Mutating a minibinder against ribosome maturation factor RimP

The target is RimP from an unclassified Bdellovibrionales bacterium: MNANENLTNLISAFLAPLGYEVVWLEAQVARERILRVYIDHLEEIPGRRIGIEDCVRVTKALDEPLDQDPHMGPEVEKIFKGTYELEVSSPGIDRPLRRAKDFERFAGREARVHVFRPLTADECGNSAYQAKNPRQKNFLGTVLGIAGEKLRLALSTGTPGKSRTGKSKDKAGSGTTNSAEEVTIPLPLISKANLEPRFDDFESSERELKS

The starting binder has 94 residues: GRRRSRSVRLDPLVPEPDADGRTVLFRVTATARLTDDDPDTVPLTLRLRPYRDDGRRVDVSDDPVRAELPVSAPGTTATVRVLLNGTVPVTVTL

Computed backbone of the complex, before any changes:
Amino acid sequence: MNANENLTNLISAFLAPLGYEVVWLEAQVARERILRVYIDHLEEIPGRRIGIEDCVRVTKALDEPLDQDPHMGPEVEKIFKGTYELEVSSPGIDRPLRRAKDFERFAGREARVHVFRPLTADECGNSAYQAKNPRQKNFLGTVLGIAGEKLRLALSTGTPGKSRTGKSKDKAGSGTTNSAEEVTIPLPLISKANLEPRFDDFESSERELKS
Amino acid sequence: GRRRSRSVRLDPLVPEPDADGRTVLFRVTATARLTDDDPDTVPLTLRLRPYRDDGRRVDVSDDPVRAELPVSAPGTTATVRVLLNGTVPVTVTL
């Protein structure tokens, strides 16, 4: 999937008994030296989010094993040759999607998917689309699920790569067209994927806070 | 063990209505550098910027917004001022 996949899996396995998983790992190594760990609750409970308390708990839990664990320590040393900042973060409403289970969990949701290189016709599973878009590396569409080692994605009817901040109006205007195209994307080729936020979903949460 | 600084980050997106009643998505990133293993409160620094591709002009102060919030309080909120043709308070739950 990306660099640091081994460290990501080691940290996630360590956090699992505490009820957390790692959804994404970032390392900044140049001017700023930051290991950023995006976490989520391991068990999916509607309405439960990662808050300050969870992030503080995870920073405390990771302090020793990042230095002392015979598997994590060396992986961190490959990235950082000295001091660094550990930053533990919530995933946000544009949550990273990393593993097959993430795409299965959020099937029916729109996601933005980036790949390391353009798809071949065979990988794409849609030779007509691939022929018209041979250099495409950024896909916006509805997650349909996983088939084999490939993500199934129903491409959005708009311009590829564009934000869908007006999605509810576009959806209403385009809901009956035959313009949706399906592609497949090999999971190992995905460099980054995130949920695409939608106004209606976020507005519902905000209205709840107003009460 | 190795010495390192520690911080926490909350990265919610917050919608805000515009002049024509549509919503503009903002990304609010709240960070705090930790100096204690078991803090009661955290000194959050908040950054607000438009979510990408929204096309709206939003003037945000260069000055960071600071809030001291309890660690264990569920539904912790902070108000961030956003300039959109004026001053519009935004409430963020962390």

All structures and binding effects described here are computed, not measured. The binder's first strand pairs, backbone to backbone, with RimP from Tyr84 to Ser90. Nearby binder side chains rest on a target helix bearing Ile52, Cys55, Val56 and Thr59, while others reach the target loop around Pro197 and Phe199. Each design mutates the baseline, the best binder so far, and is compared with it.

How would valine 42 to isoleucine, with valine 71 to histidine, change the interaction with the target? It is predicted to weaken it greatly. Binder Val42 lies against target Ile52, and binder Val71 against target Glu53 and Val56. The variant cannot be placed reliably on RimP. Larger side chains may crowd the helix, though either mutation could be responsible.

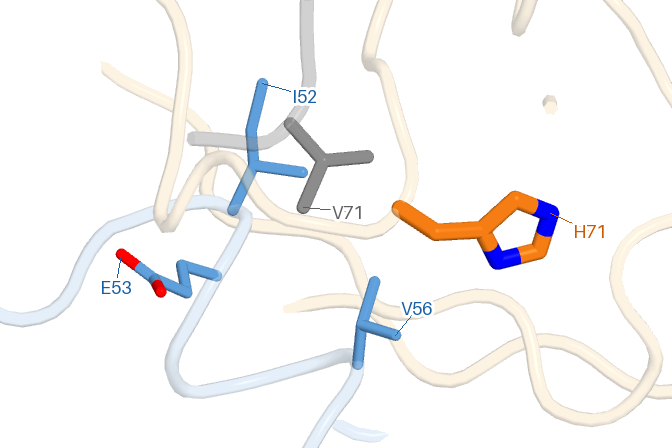
Valine 71 to histidine, overlaid on the earlier pose, with the old side chain gray, the new one orange, and target Ile52, Glu53 and Val56 blue. Only one of the repeated predictions is pictured each time, with dashes for its possible hydrogen bonds; the text follows the consensus of the predictions, so the two can differ.

Is there any binding penalty from leucine 25 to isoleucine with leucine 44 to tyrosine? Yes, a large predicted one, with no dependable binding arrangement. Binder Leu25 originally meets target Pro197, and binder Leu44 grazes target Ile52. Altered branching or the bulky new ring might fit poorly.

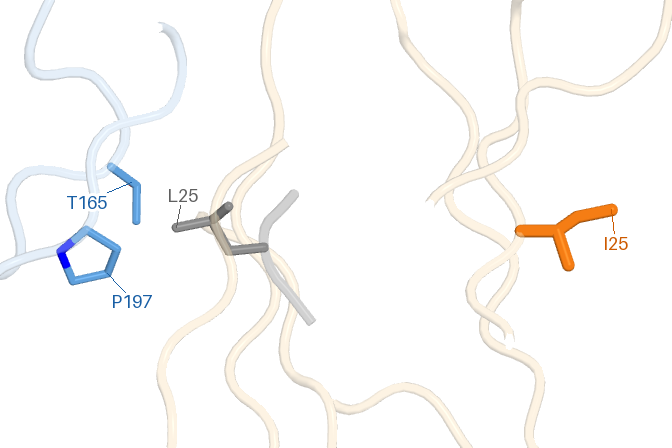
Leucine 25 to isoleucine, overlaid on the earlier pose, with target Thr165 and Pro197.

Can I order serine 72 to isoleucine with threonine 93 to alanine without worrying about losing binding? No, binding is expected to drop. Binder Ser72 brushes target Glu53 and binder Thr93 rests on target Leu209; neither replacement keeps a steady contact. The binder also shifts, losing packing against target Leu66 and Pro197, which may add to the cost.

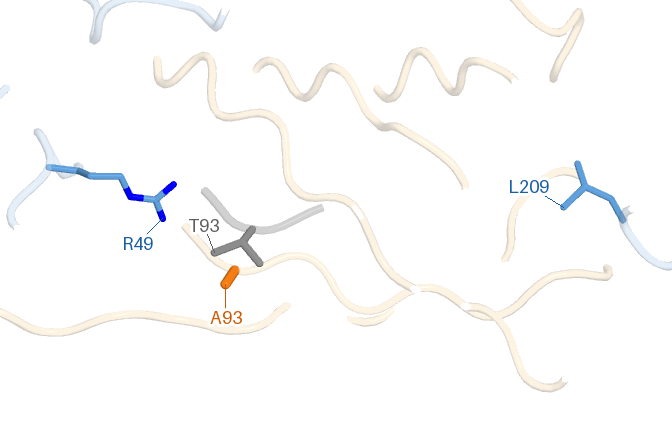
Threonine 93 to alanine, with target Arg49 and Leu209.

Would the tyrosine 51 to glutamine variant be a stronger or a weaker candidate? Weaker, the prediction suggests. The binder's ring lies against target Pro197, whereas glutamine finds no lasting partner. Losing that nonpolar contact may matter in this baseline, though glutamine itself could also be a poor fit.

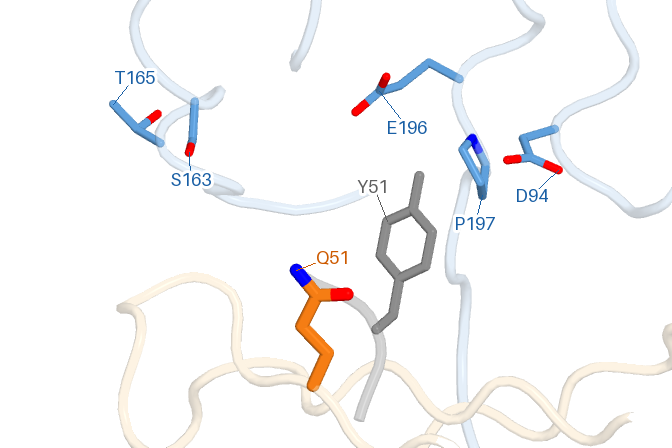
Tyrosine 51 to glutamine, with target Asp94, Glu196 and Pro197.

How is binding affected by valine 8 to isoleucine? Positively, as modelled, and this design becomes the baseline. Both side chains reach from the pairing strand to target Cys55 and Val56, so the extra carbon probably fills that hydrophobic space better. The gain comes despite lost packing elsewhere, including binder Tyr51 against target Pro197.

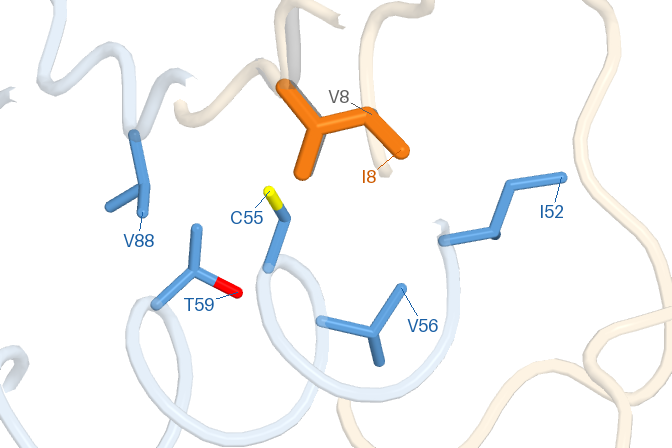
Valine 8 to isoleucine, with target Ile52, Cys55, Val56, Thr59 and Val88.

How would glycine 75 to arginine change the interaction? It would sharply weaken predicted binding, leaving no trustworthy pose. Binder Gly75 has no stable target contact, so lost contacts do not explain this. Its loop may need glycine's backbone freedom or lack room for arginine.

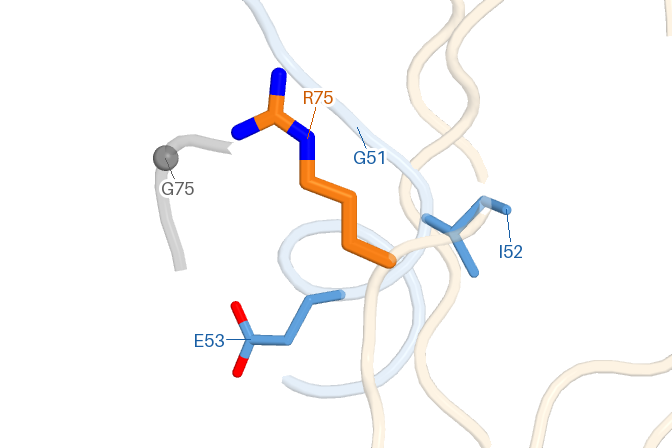
Glycine 75 to arginine, overlaid on the earlier pose, with target Gly51, Ile52 and Glu53.

Any penalty from serine 7 to histidine with proline 70 to isoleucine? Yes, a heavy computed penalty, and the binder's placement becomes uncertain. Binder Ser7 hydrogen-bonds to target Glu85 while its backbone pairs with target Leu86 and Val88; binder Pro70 only skims target Ile52. Histidine could disturb the pairing, or removing proline could alter the binder's shape.

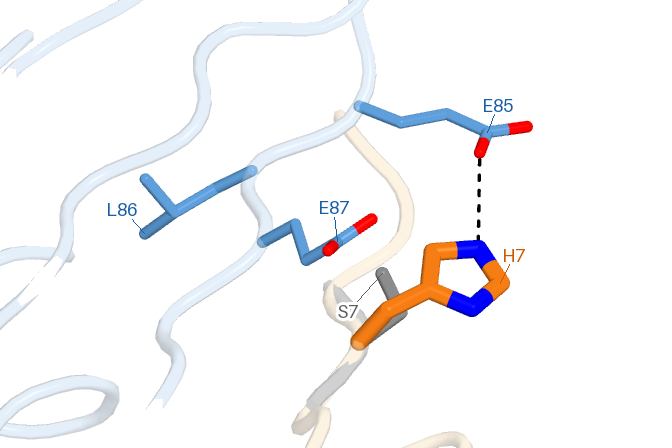
Serine 7 to histidine, with target Glu85, Leu86 and Glu87.

Can I order arginine 3 to lysine without risking binding? Yes, predicted binding holds steady, and the baseline stays. Both residues lightly touch target Thr83 and Tyr84, and lysine also grazes target Asp67. Elsewhere, binder Tyr51 gains packing while binder Arg33 loses its salt bridge to target Glu85. Keeping the charge at a peripheral position seems to change little overall.

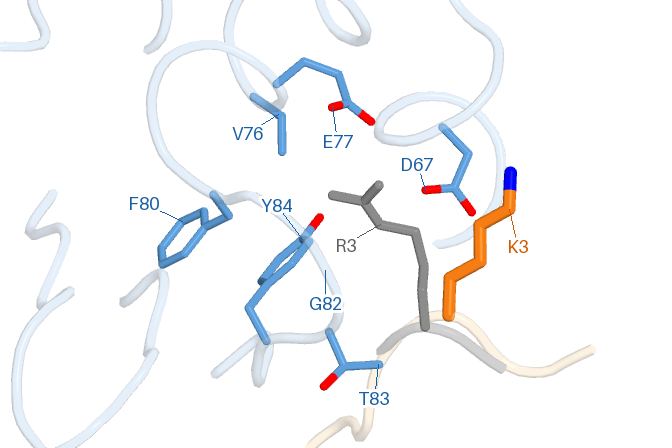
Arginine 3 to lysine, with target Asp67, Thr83 and Tyr84.

Would arginine 9 to lysine with aspartate 11 to glutamate make a stronger or a weaker candidate? Neither; it is modelled as equivalent and is not kept. Binder Lys9 preserves the backbone pairing and adds a salt bridge to target Glu87, but binder Arg33 loses its bridge to target Glu85. Like charges also persist, with binder position 9 near target Arg36 and position 11 near target Asp94.

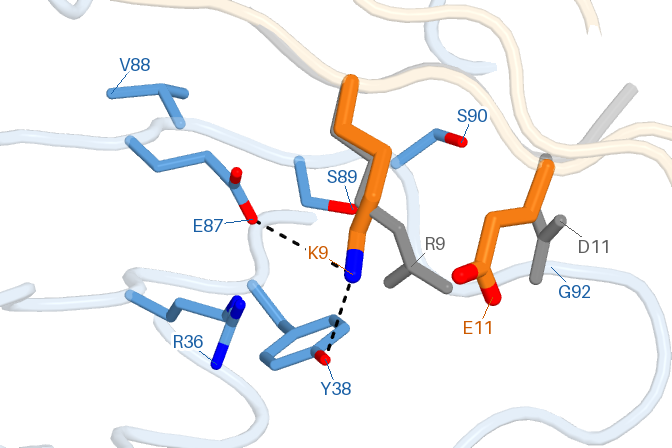
Arginine 9 to lysine and aspartate 11 to glutamate, with target Arg36, Glu87, Ser90 and Gly92.

How is binding affected by arginine 4 to isoleucine with leucine 34 to arginine? Very negatively in the prediction, which yields no reliable complex. Binder Arg4 forms salt bridges with target Asp63 and Asp67, and binder Leu34 sits against target Thr59. Isoleucine cannot make those bridges, and arginine brings charge to a packing site; either could contribute.

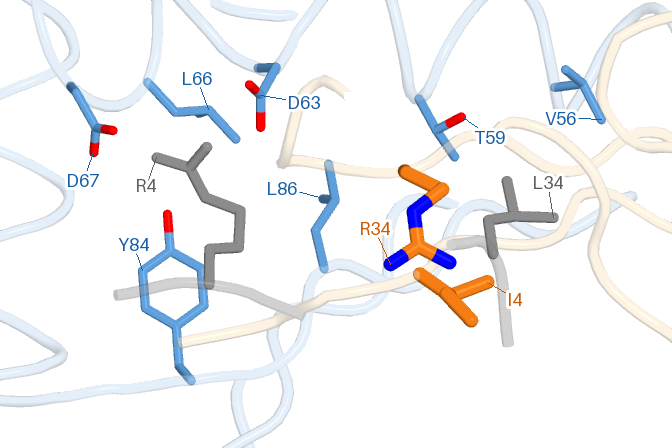
Arginine 4 to isoleucine and leucine 34 to arginine, overlaid on the earlier pose, with target Thr59, Asp63, Asp67 and Tyr84.

How would proline 15 to lysine with threonine 76 to proline change the interaction? It is predicted to strengthen it, and both mutations join the baseline. Neither old residue holds a steady contact by this stage; afterwards binder Lys15 has none and binder Pro76 just brushes target Ile52. The benefit may be indirect, since the pose shifts, bringing binder Arg4 against target Leu66 and binder Tyr51 against target Ile93 and Pro197.

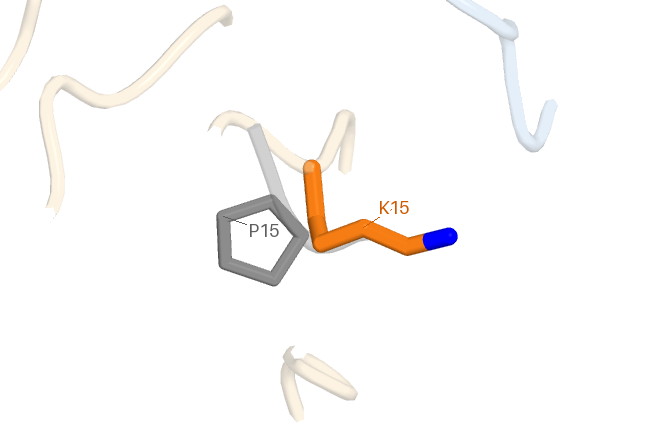
Proline 15 to lysine, with no target residue near enough to draw.

Any penalty from tyrosine 51 to lysine? None is predicted, and no bonus either, so tyrosine stays. Lysine gives up the packing on target Ile93 and Pro197, while binder Leu34 gains contact with target Val56. The ring thus appears dispensable here, and glutamine's earlier cost may reflect that particular residue or baseline.

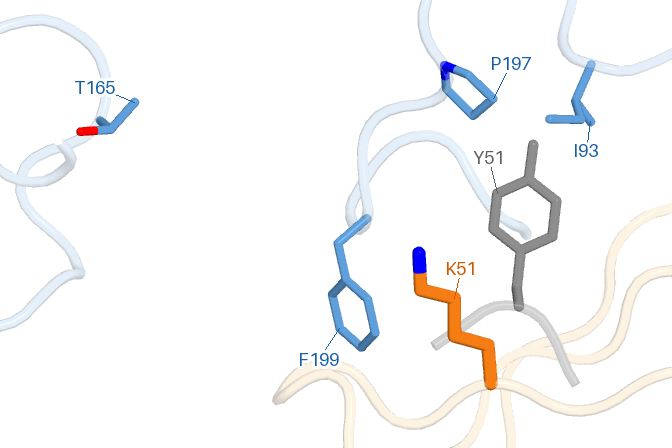
Tyrosine 51 to lysine, with target Ile93, Pro197 and Phe199.

Can I order arginine 4 to asparagine with aspartate 38 to tyrosine without losing binding? Yes, binding is expected to hold, though the baseline is unchanged. Binder Asn4 loses the bridges to target Asp63 and Asp67 but hydrogen-bonds to target Thr83 and Tyr84. Binder Tyr38 still touches target Lys60, without the salt bridge. As the pose shifts, the binder's first two residues make backbone hydrogen bonds to target Glu77, Phe80 and Gly82, plausibly compensating.

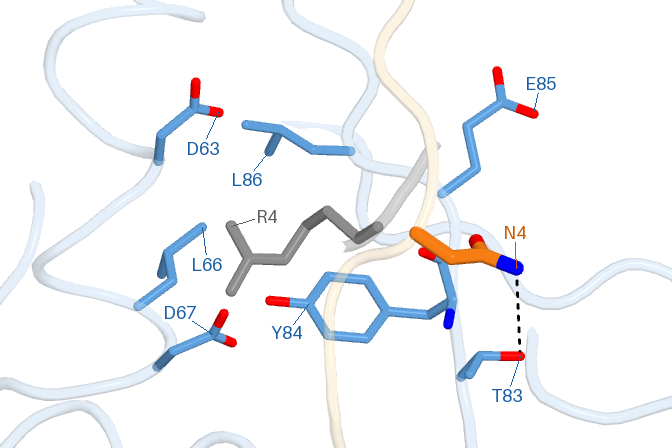
Arginine 4 to asparagine, with target Asp63, Asp67, Thr83 and Tyr84.

Would glutamate 16 to alanine with leucine 25 to phenylalanine make a stronger or a weaker candidate? Stronger, by prediction, and both are carried forward. Binder Leu25 now meets target Phe199, and phenylalanine extends that contact to target Asp200. Alanine gives up only a glancing touch on target Ser205. In the shifted pose, binder Leu13 and Arg27 also meet target Phe199, and binder Lys15 bridges to target Asp201. Aromatic packing and less negative charge near this acidic loop could both help.

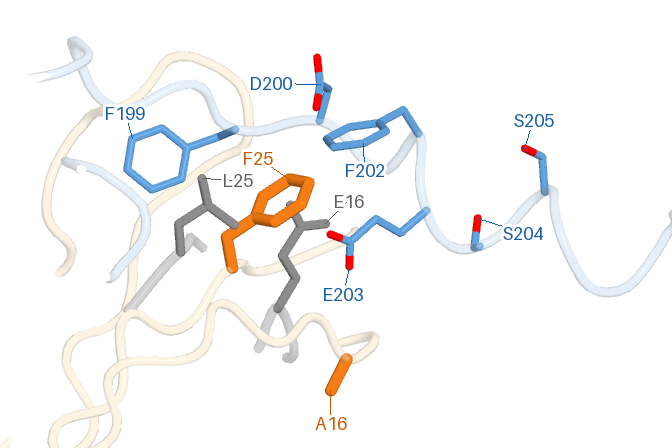
Leucine 25 to phenylalanine and glutamate 16 to alanine, with target Phe199, Asp200 and Ser205.

How is binding affected by arginine 52 to glutamine with proline 70 to alanine? Negatively, by a wide computed margin. Binder position 52 trades a faint touch on target Phe199 for packing on target Thr165, while binder position 70 still grazes target Ile52. Binder Lys15 switches from target Asp201 to Glu203, and binder Phe25 and Arg27 lose target Asp200 and Phe199, respectively. That rearrangement, or the loss of proline's rigidity, may be responsible.

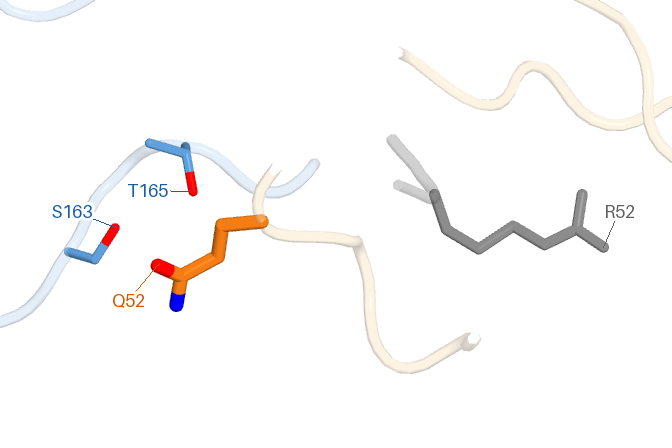
Arginine 52 to glutamine, with the old binder overlaid on the new pose and target Ser163 and Thr165 drawn.

How would leucine 10 to proline with phenylalanine 25 to tyrosine change the interaction? It is expected to weaken it severely, with no convincing pose. Binder Leu10 nestles against target Gly51, Ile52 and Cys55, and binder Phe25 against target Phe199 and Asp200. Proline lacks a backbone NH and could distort the pairing strand, although tyrosine's added hydroxyl may also contribute.

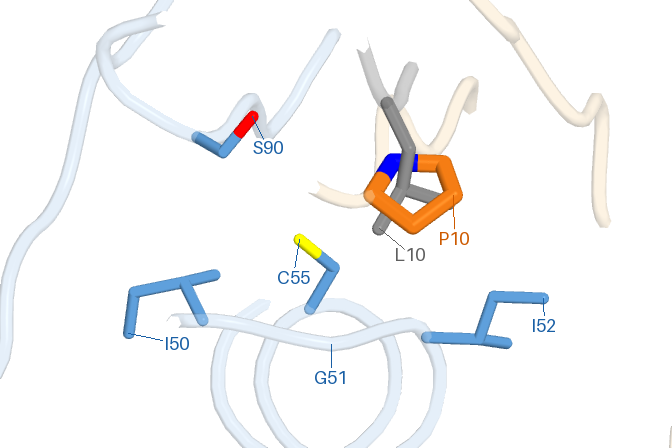
Leucine 10 to proline, with target Gly51, Ile52, Cys55 and Ser90.

Any penalty from phenylalanine 25 to asparagine with leucine 34 to isoleucine? Yes, a penalty is predicted. Binder Asn25 keeps target Phe199 but loses target Asp200, and binder Ile34 only skims target Thr59, where leucine packed. The bridge from binder Lys15 to target Asp201 also disappears. Looser packing at either site could explain the decline.

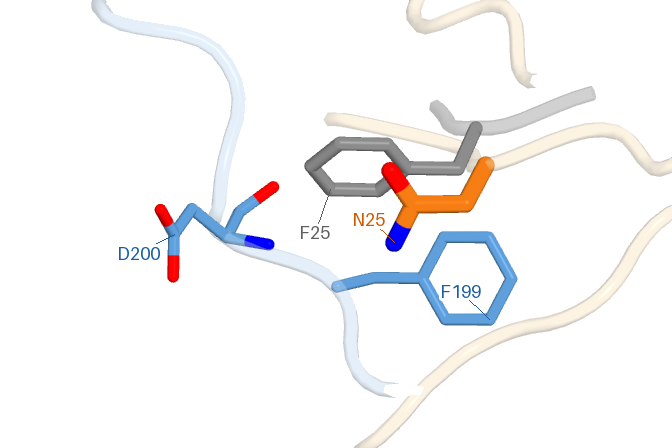
Phenylalanine 25 to asparagine, with target Phe199 and Asp200.

The best design combines valine 8 to isoleucine, proline 15 to lysine, glutamate 16 to alanine, leucine 25 to phenylalanine and threonine 76 to proline. Its interface is confidently modelled, and its predicted binding is far better than at the start.

Its sequence is: GRRRSRSIRLDPLVKAPDADGRTVFFRVTATARLTDDDPDTVPLTLRLRPYRDDGRRVDVSDDPVRAELPVSAPGPTATVRVLLNGTVPVTVTL

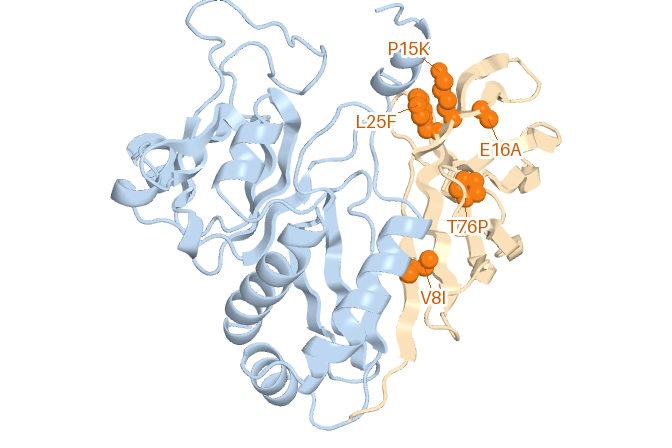
The final complex, with the target pale blue, the binder pale orange, and side chains that differ from the start as orange spheres.

The predictions favor a binder strand, residues 5 to 9, paired with RimP's Tyr84 to Ser90, with hydrophobic side chains at binder positions 8 and 10 facing the target helix. Isoleucine at 8 is the only gain traced to a single mutation. Binder Leu34, Val42, Leu44 and Val71 add aliphatic cover to that helix. At the target's Phe199 loop, the favored combination is an aromatic Phe25, a positive Lys15 and a neutral Ala16 on the binder, though these, like Pro76, arrive in pairs.

Binder Arg4 suits target Asp63 and Asp67, but other hydrogen bonds can apparently substitute, and binder positions 3 and 51 tolerate lysine. The predictions disfavor arginine in place of binder Gly75. With less certainty, because the mutations are paired, they also disfavor proline or histidine in the pairing strand at positions 10 and 7, respectively, bulky polar residues at 34, 44 or 71, and replacing binder Pro70.